Side-chain swaps in an antibody Fv against an HPr domain-containing protein

The target, an HPr domain-containing protein from Eubacteriales (possibly one domain of it): MSEFFVSLSSIEDVRQFVNAATCCPCEVDVLSGRYVIDAKSIMGLFSLDLSHPVKVEVHGSDADRSAFEQSVAAFEVKQTQ

The starting Fv and first reference (chains numbered sequentially, with H: for heavy, L: for light and no prefix for the target): VH: QVQLQESGAEVMKPGASVKISCKATGYASLALLSEWMKQRPGGGLEYIGEIHLFLGITYYNEKFKGKATFTADTSSNTAYMQLSSLTSEDSAVYYCARTNIFGTYWGQGTTLTVSS VL: DIELTQSPATLSVTPGDSVSLSCRASQSVDDYLHWYQQKSHEPPRLLIKYATTLVSGIPSRFSGSGSGTDFTLSINSVETEDFGMYFCGQSDSNPMTFGGGTKLEIK

Computed backbone of the complex, before any changes:
Amino acid sequence: MSEFFVSLSSIEDVRQFVNAATCCPCEVDVLSGRYVIDAKSIMGLFSLDLSHPVKVEVHGSDADRSAFEQSVAAFEVKQTQ
Amino acid sequence: QVQLQESGAEVMKPGASVKISCKATGYASLALLSEWMKQRPGGGLEYIGEIHLFLGITYYNEKFKGKATFTADTSSNTAYMQLSSLTSEDSAVYYCARTNIFGTYWGQGTTLTVSS
Amino acid sequence: DIELTQSPATLSVTPGDSVSLSCRASQSVDDYLHWYQQKSHEPPRLLIKYATTLVSGIPSRFSGSGSGTDFTLSINSVETEDFGMYFCGQSDSNPMTFGGGTKLEIK
């Protein structure tokens, strides 16, 4: 399991992120503190306060993670962990 | 103007059950994660839990498991919290709140008084 | 559960004074720390989200700082409408928890 952070600042960003997540063969979770939401659920993501960067966890191989991270690289941000 | 409307104040006897509603209107109707808090007179806030109106996913604070039960009616955009086996310790103001990509909304509060 | 400890319990000040309110978490909550104002017989009002972000519509005299375990809400030049209760709340871990509050009152 590996993690990175994204900033989804518009409805279009969320739509593109969910599309990418749906194409990922593995489970992808989005975390906003206490909330854990399936990245493939657009209704779940719209329930989050996305004015703050969110954590992405890809539950798959390193190759699957790297491919997914690259597909959403436009949204990726650095976060102090 | 309140975009989350809670049901009115309740006076109940010990052992009874009560169901508090929280109806969203306006932009709050787009917020589908409904959260619930308890506040006793002069006290701080306690988090009870939440329900996602569309997905049906719930979380209950362990302190309130068996006391609180969440349900929802998506067609009326209304979340419900039922409190069972009421005691005087349940006398409080209960708030619903909703948060989404567009903002955070609070209900006006429902005062519950449990007295013999 | 993550305990949030607010200090002081009460601040007595004159309008125009600047004040700072403290919130300490029992373990790191990163920046998932929020500040609320509550006046008598009203629901809480969110002032600062994620430790430092001023909520739209909140006067700029309010500001937040800190991360991890130590957080501060600052009010520059207190106005008469600012008197009331102030709570911190954390959304890092379930259950969400809230501090006991700081009462800001007129001296």
């Amino acid at each position: 399991m590996s993690e990175f952070f994204v900033s989804l600042s518009s409805i279009e960003d969320v739509r593109q992120f969910v599309n990418a997540a749906t194409c990922c063969p593995c489970e992808v979770d989005v975390l906003s503190g206490r909330y854990v939401i399936d990245a493939k659920s657009i209704m779940g993501l719209f329930s989050l306060d996305l004015s703050h960067p969110v954590k992405v966890e890809v539950h798959g191989s390193d190759a699957d993670r790297s491919a997914f991270e690259q597909s959403v690289a436009a949204f990726e941000v650095k976060q102090t962990q | 103007q309140v975009q989350l409307q809670e049901s009115g104040a309740e006076v109940m006897k010990p052992g009874a059950s009560v169901k508090i509603s929280c109806k969203a209107t306006g932009y709050a109707s787009l917020a589908l994660l409904s959260e619930w808090m308890k506040q006793r007179p002069g006290g701080g806030l306690e988090y009870i839990g939440e329900i996602h109106l569309f997905l049906g996913i719930t979380y209950y604070n362990e302190k309130f498991k068996g006391k609180a039960t969440f349900t929802a009616d998506t067609s009326s955009n209304t979340a419900y919290m039922q409190l069972s086996s009421l005691t005087s310790e349940d006398s409080a103001v209960y708030y619903c709140a909703r948060t989404n990509i567009f903002g955070t909304y609070w209900g006006q509060g429902t005062t519950l008084t449990v007295s013999s | 559960d993550i305990e949030l400890t607010q200090s002081p319990a009460t601040l007595s000040v004159t309008p125009g004074d600047s004040v700072s309110l403290s919130c300490r978490a029992s373990q790191s909550v990163d920046d998932y720390l929020h500040w609320y104002q509550q006046k008598s017989h009203e629901p809480p009002r969110l002032l600062i989200k994620y430790a430092t972000t001023l909520v739209s519509g909140i006067p700029s005299r309010f500001s937040g700082s800190g991360s991890g375990t130590d957080f501060t809400l600052s009010i520059n030049s207190v106005e008469t409408e600012d008197f009331g209760m102030y709570f911190c709340g954390q959304s890092d871990s379930n259950p969400m928890t809230f501090g006991g509050g700081t009462k800001l009152e007129i001296k």

All structures and binding outcomes here are computed predictions, not measurements.

What happens with H:F54A and H:I101E, when H:Phe54 rests on target Met43 and H:Ile101 on Phe46 and Leu50?

Result: The candidate scores level with the reference, which stays. Both new side chains only graze the target, and the contacts do not explain why losing hydrophobic packing costs so little.

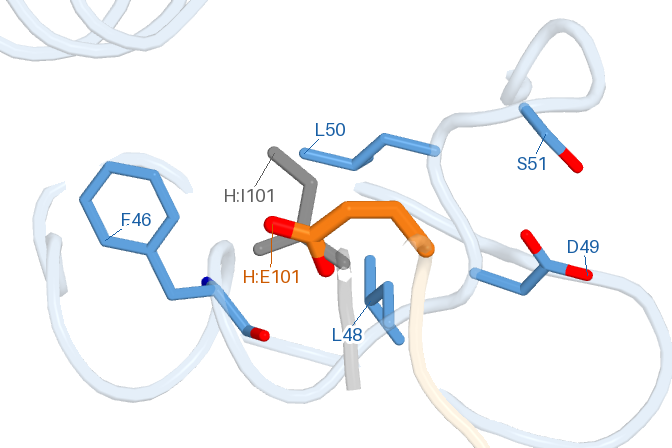
H:I101E, with the old side chain gray, the new orange, and target Phe46, Asp49, Leu50 and Ser51 blue. Throughout, dashed lines are the polar contacts of just the one model drawn; the text counts only contacts that most of the models share.

L:Asn94 lies against Arg34 and hydrogen-bonds to it. What does L:N94R do?

Result: It scores far below the reference, with no reliable binding arrangement. Repulsion between the two arginines is a likely cause.

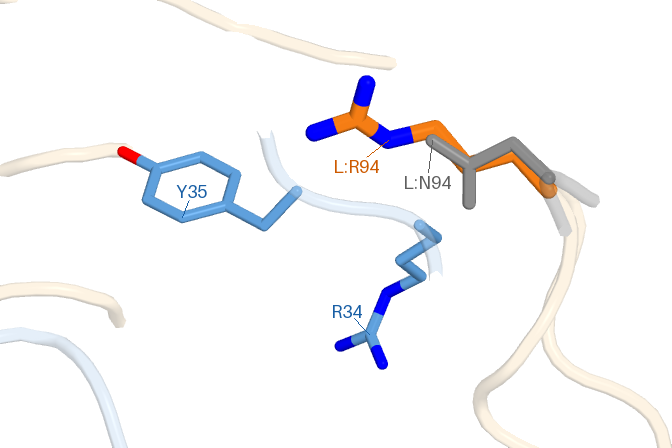
L:N94R beside target Arg34 and Tyr35.

H:Ser29 has no steady contact, while H:Glu50 salt-bridges Arg34 and touches Tyr35. How do H:S29F and H:E50D fare?

Result: The modelled interaction gets stronger, making this the reference. H:Phe29 meets Ile11, H:Leu30 gains Met43 and Phe46, and H:Asp50 keeps the salt bridge. Added hydrophobic burial may explain the gain, though neither swap is tested alone.

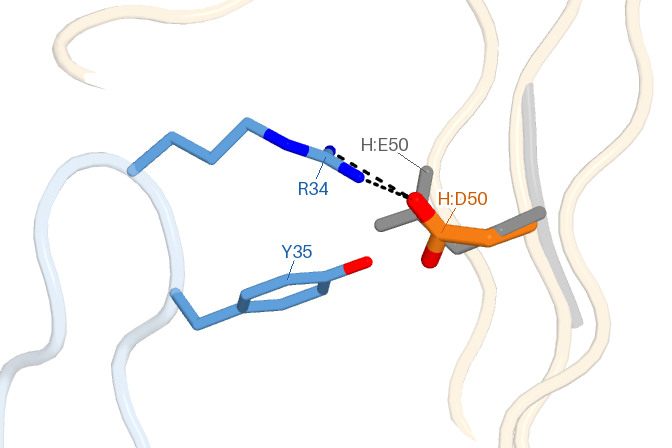
H:E50D beside target Arg34 and Tyr35.

What about H:L33Y and L:D31E, where H:Leu33 contacts Tyr35 and L:Asp31 touches and hydrogen-bonds to His52?

Result: The pair is predicted to destabilize the complex greatly. H:Tyr33 still meets Tyr35, but L:Glu31 only brushes His52. H:His52 loses its hydrogen bonds to Met43 and Ser47, although H:Leu32 gains contacts. The larger side chains may push polar partners out of alignment.

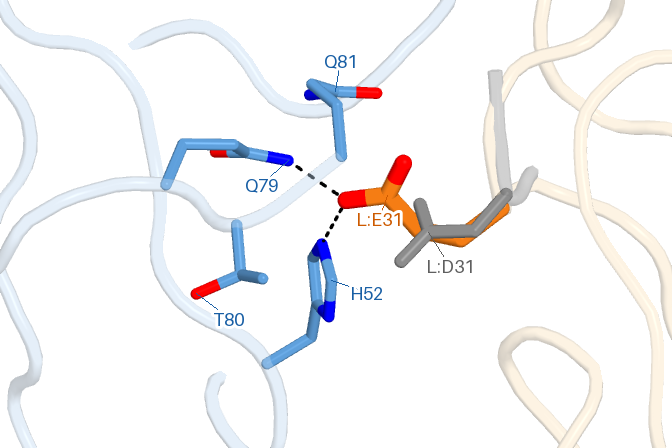
L:D31E near target His52, Gln79 and Gln81.

H:Leu32 hardly reaches Met43. What follows from H:L32P?

Result: The swap is expected to reduce affinity. Proline settles against Phe46 and Ser47, but H:His52 loses its bond to Ser47, perhaps because the rigid ring reshapes the loop nearby.

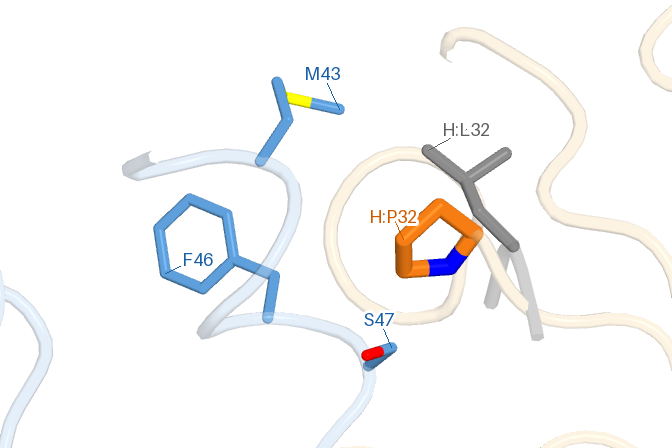
H:L32P with target Met43, Phe46 and Ser47.

H:Leu33 sits against Tyr35, and H:Leu55 skims Ser41 and Gly44. What comes of H:L33I with H:L55R?

Result: This candidate scores below the reference. H:Ile33 adds contact with Ser47, but H:Arg55 finds no firm partner, and other binder residues lose contacts with Met43 and Ile11. A poorer fit on these helical residues may be responsible.

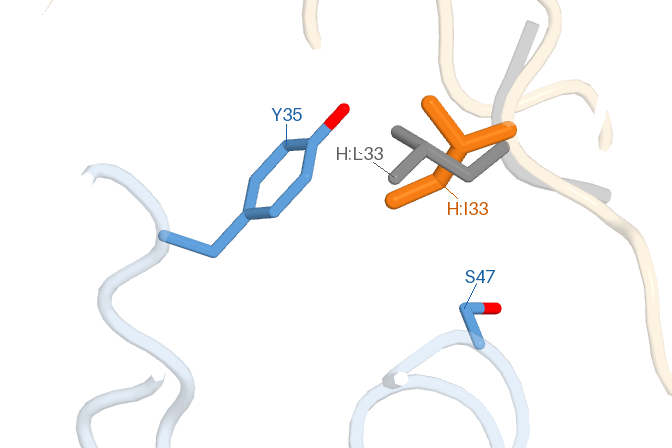
H:L33I with target Tyr35 and Ser47.

L:Ser93 only brushes Arg34. Does L:S93W matter?

Result: It is predicted to stabilize the complex and is carried forward. Tryptophan also just grazes Arg34, while H:Thr99 gains contact with Asp49. The local contacts do not explain the improvement.

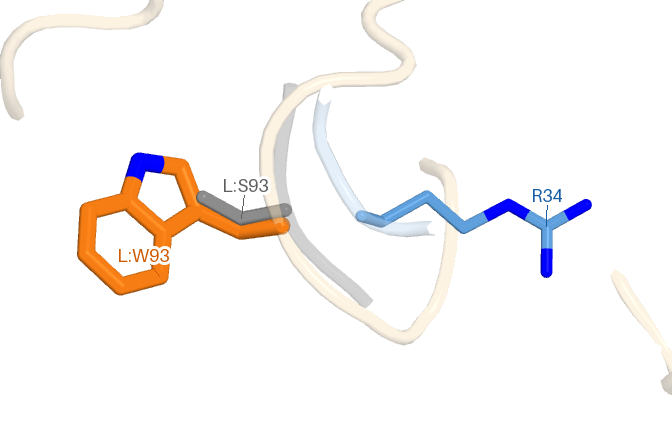
L:S93W near target Arg34.

H:Glu35 forms a salt bridge with Arg34. How does H:E35S compare?

Result: The modelled interaction gets much weaker, and the binder cannot be placed with confidence. Short, neutral serine presumably cannot replace the carboxylate that balances the arginine's charge.

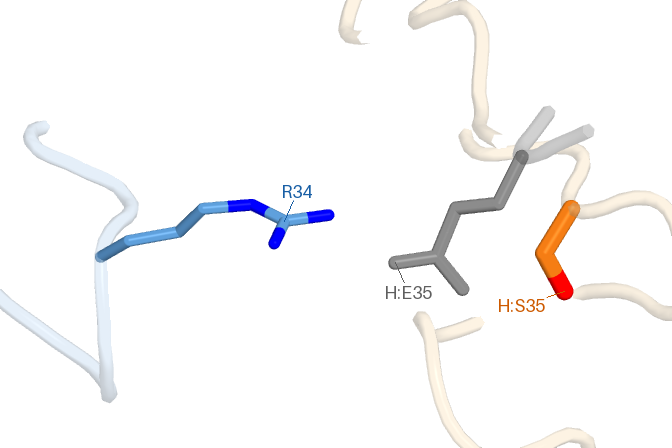
H:E35S near target Arg34.

L:Tyr50 hydrogen-bonds to Asp49 and lies against it and His52, while L:Ser91 bonds to Arg34 backbone to backbone. What do L:Y50H and L:S91N change?

Result: Predicted affinity is about the same, and the reference stays. Histidine keeps the Asp49 bond and His52 contact, and asparagine keeps the backbone bond. These preserved roles probably cushion hydrogen-bond changes elsewhere.

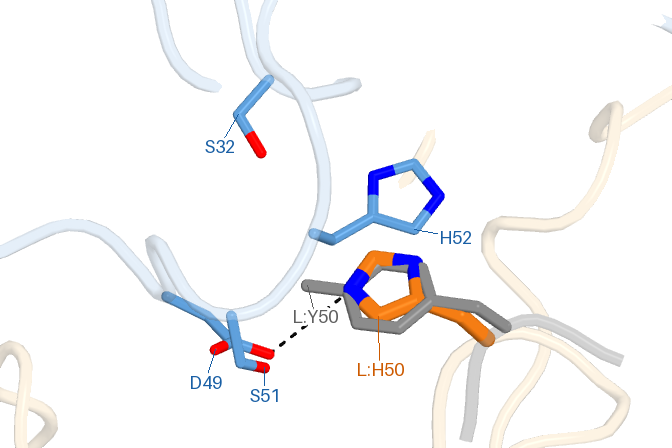
L:Y50H with target Ser32, Asp49, Ser51 and His52.

H:Phe54 contacts Met43, and the framework residue L:Lys49 hydrogen-bonds to Ser51. What if H:F54Y and L:K49Y are combined?

Result: The candidate scores far below the reference and yields no dependable structure of the complex. Replacing a positive charge near Asp49 with a bulky ring could be the cause, but the swaps cannot be separated.

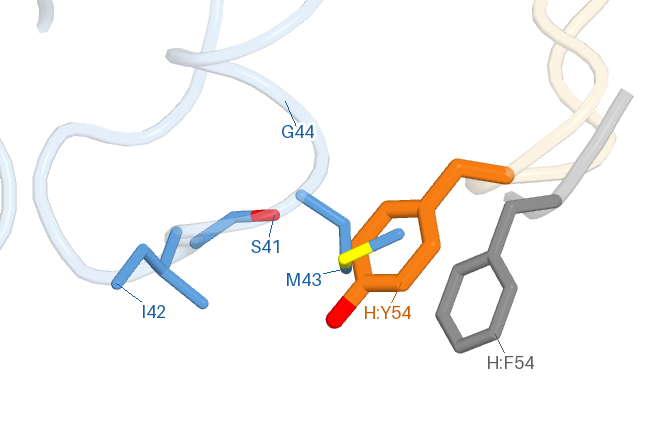
H:F54Y overlaid on the reference's pose, near target Ser41, Met43 and Gly44.

H:Asn100 lightly touches the stretch from Phe46 to Asp49, and L:Tyr50 engages Asp49 and His52. How do H:N100L and L:Y50D perform?

Result: They are expected to reduce affinity sharply, and no trustworthy pose emerges. The new aspartate may repel Asp49, and leucine may disturb the third heavy-chain loop.

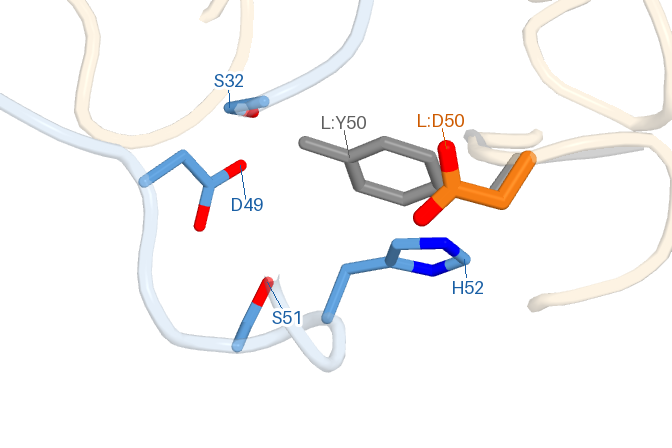
L:Y50D overlaid on the reference's pose, near target Asp49, Ser51 and His52.

With H:Phe54 against Met43 and L:Asp31 hydrogen-bonded to His52, what is the effect of H:F54M and L:D31S?

Result: The modelled interaction gets weaker. Both contacts survive, so they offer no clear explanation.

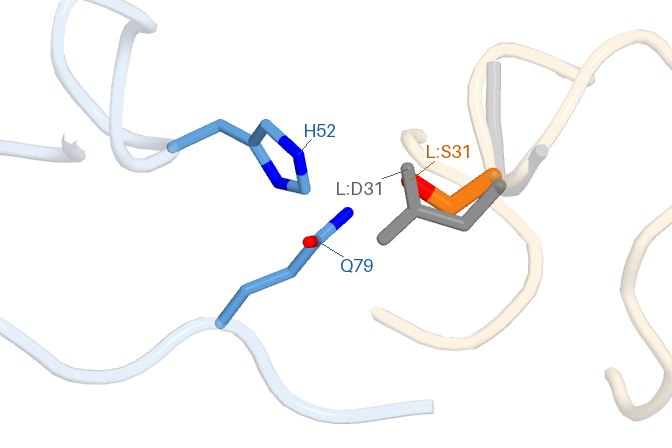
L:D31S near target His52 and Gln79.

H:His52 hydrogen-bonds to Ser47 and the Met43 backbone, and L:Asp92 shares a backbone bond with Arg34. Where do H:H52F and L:D92N lead?

Result: The candidate scores above the reference and replaces it. H:Phe52 nestles against Tyr35, Ile37 and Ser47, H:Leu32 and H:Leu33 gain packing, and L:Asn92 keeps the backbone bond. Better nonpolar contact may outweigh losing the histidine's bonds and the H:Asp50 salt bridge, though either swap could contribute.

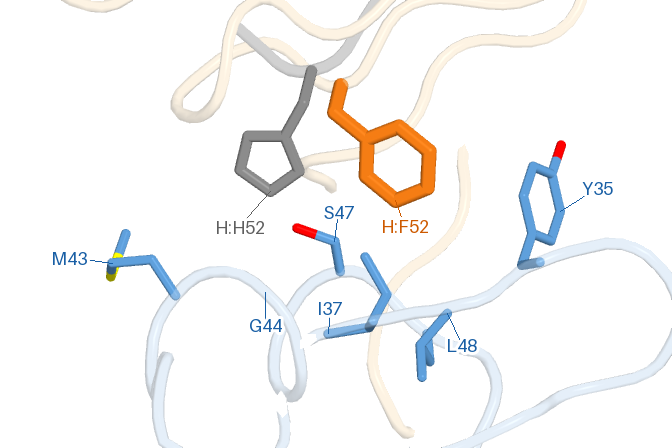
H:H52F among target Tyr35, Ile37, Met43 and Ser47.

H:Leu55 covers Gly44. H:Ile101 contacts Ile11, Phe46 and Leu50, with backbone bonds to Leu50 and Ser51. What about H:L55I and H:I101L?

Result: Together they are predicted to destabilize the complex. H:Ile55 moves to Met43, and H:Leu33 loses Ser47. H:Leu101 keeps its packing partners but trades the Ser51 backbone bond for bonds to Phe46 and Leu48. Side-chain branching may matter even when size is unchanged.

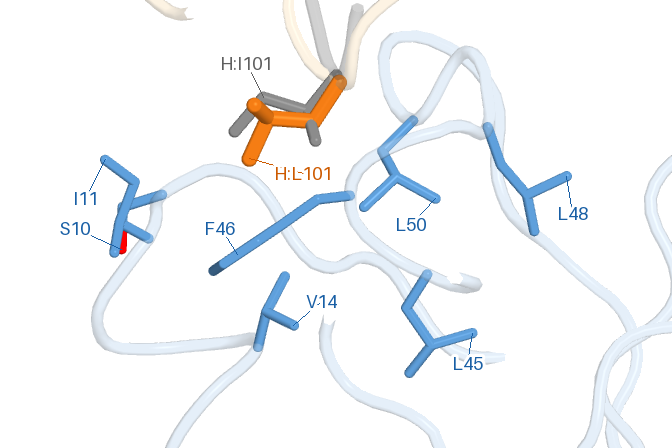
H:I101L among target Ile11, Phe46, Leu48 and Leu50.

H:Leu32 now rests on Phe46 and Ser47, and L:Tyr50 still engages Asp49 and His52. How does H:L32G fare with L:Y50H?

Result: The modelled interaction gets far weaker. Glycine makes only a backbone bond to Ser47, histidine loses Asp49, and Tyr35 loses its bonds to H:Tyr47 and H:Asp50. Since L:Y50H is tolerated in an earlier pairing, the missing leucine is the likelier cause.

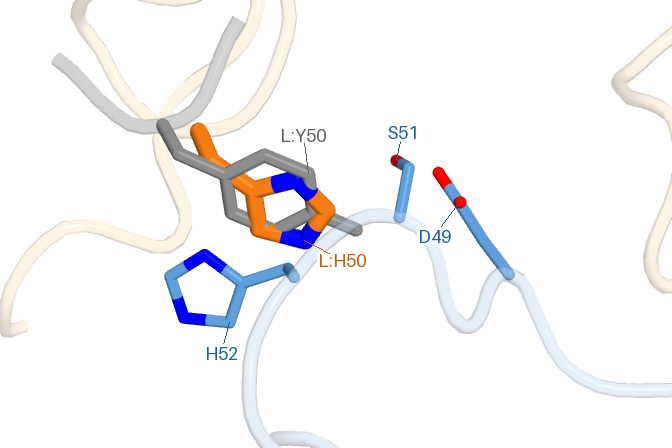
L:Y50H near target Asp49, Ser51 and His52.

L:Asn92 bonds to Arg34 backbone to backbone. What does L:N92Q bring?

Result: Expected affinity hardly changes, and the reference stays. The bond persists, plausibly because it does not involve the side chain.

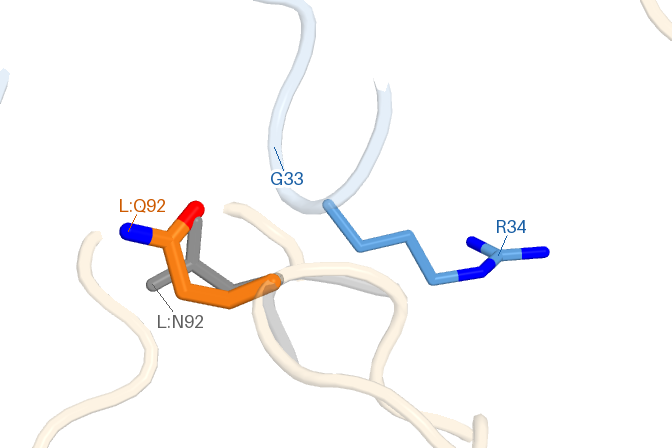
L:N92Q beside target Gly33 and Arg34.

The best design carries H:S29F, H:E50D, H:H52F, L:D92N and L:S93W, scores far above the start and has a confidently predicted interface: VH: QVQLQESGAEVMKPGASVKISCKATGYAFLALLSEWMKQRPGGGLEYIGDIFLFLGITYYNEKFKGKATFTADTSSNTAYMQLSSLTSEDSAVYYCARTNIFGTYWGQGTTLTVSS VL: DIELTQSPATLSVTPGDSVSLSCRASQSVDDYLHWYQQKSHEPPRLLIKYATTLVSGIPSRFSGSGSGTDFTLSINSVETEDFGMYFCGQSNWNPMTFGGGTKLEIK

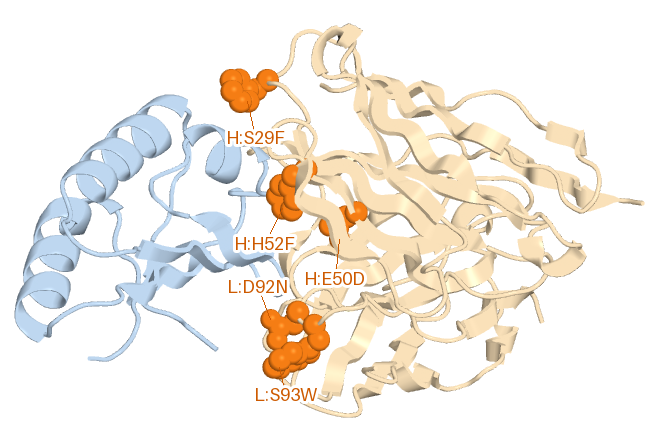
The final complex, with the target pale blue, the binder pale orange and side chains changed from the start as orange spheres.

What does this target want from a binder? The predictions favor an acidic, polar site around Arg34, with H:Glu35 supplying the salt bridge and H:Tyr47 and L:Asn94 supplying hydrogen bonds. L:Ser91 and L:Asn92 bond through their backbones, and their positions tolerate the polar alternatives tried.

Over Ile11, Tyr35, Ile37 and Phe46, the predictions favor hydrophobic cover from the aromatic H:Phe29 and H:Phe52 and the aliphatic H:Leu32 and H:Leu33. H:Phe54 and H:Ile101 add packing, though the starting design tolerates losing both. The edge formed by Asp49, Ser51 and His52 suits the hydrogen-bonding L:Tyr50, L:Lys49 and L:Asp31, and L:Trp93 helps for unclear reasons.

The clearest things to avoid are arginine in place of L:Asn94, loss of the H:Glu35 charge and proline in place of H:Leu32. Paired swaps also argue, less firmly, against glycine in place of H:Leu32 and an acid facing Asp49.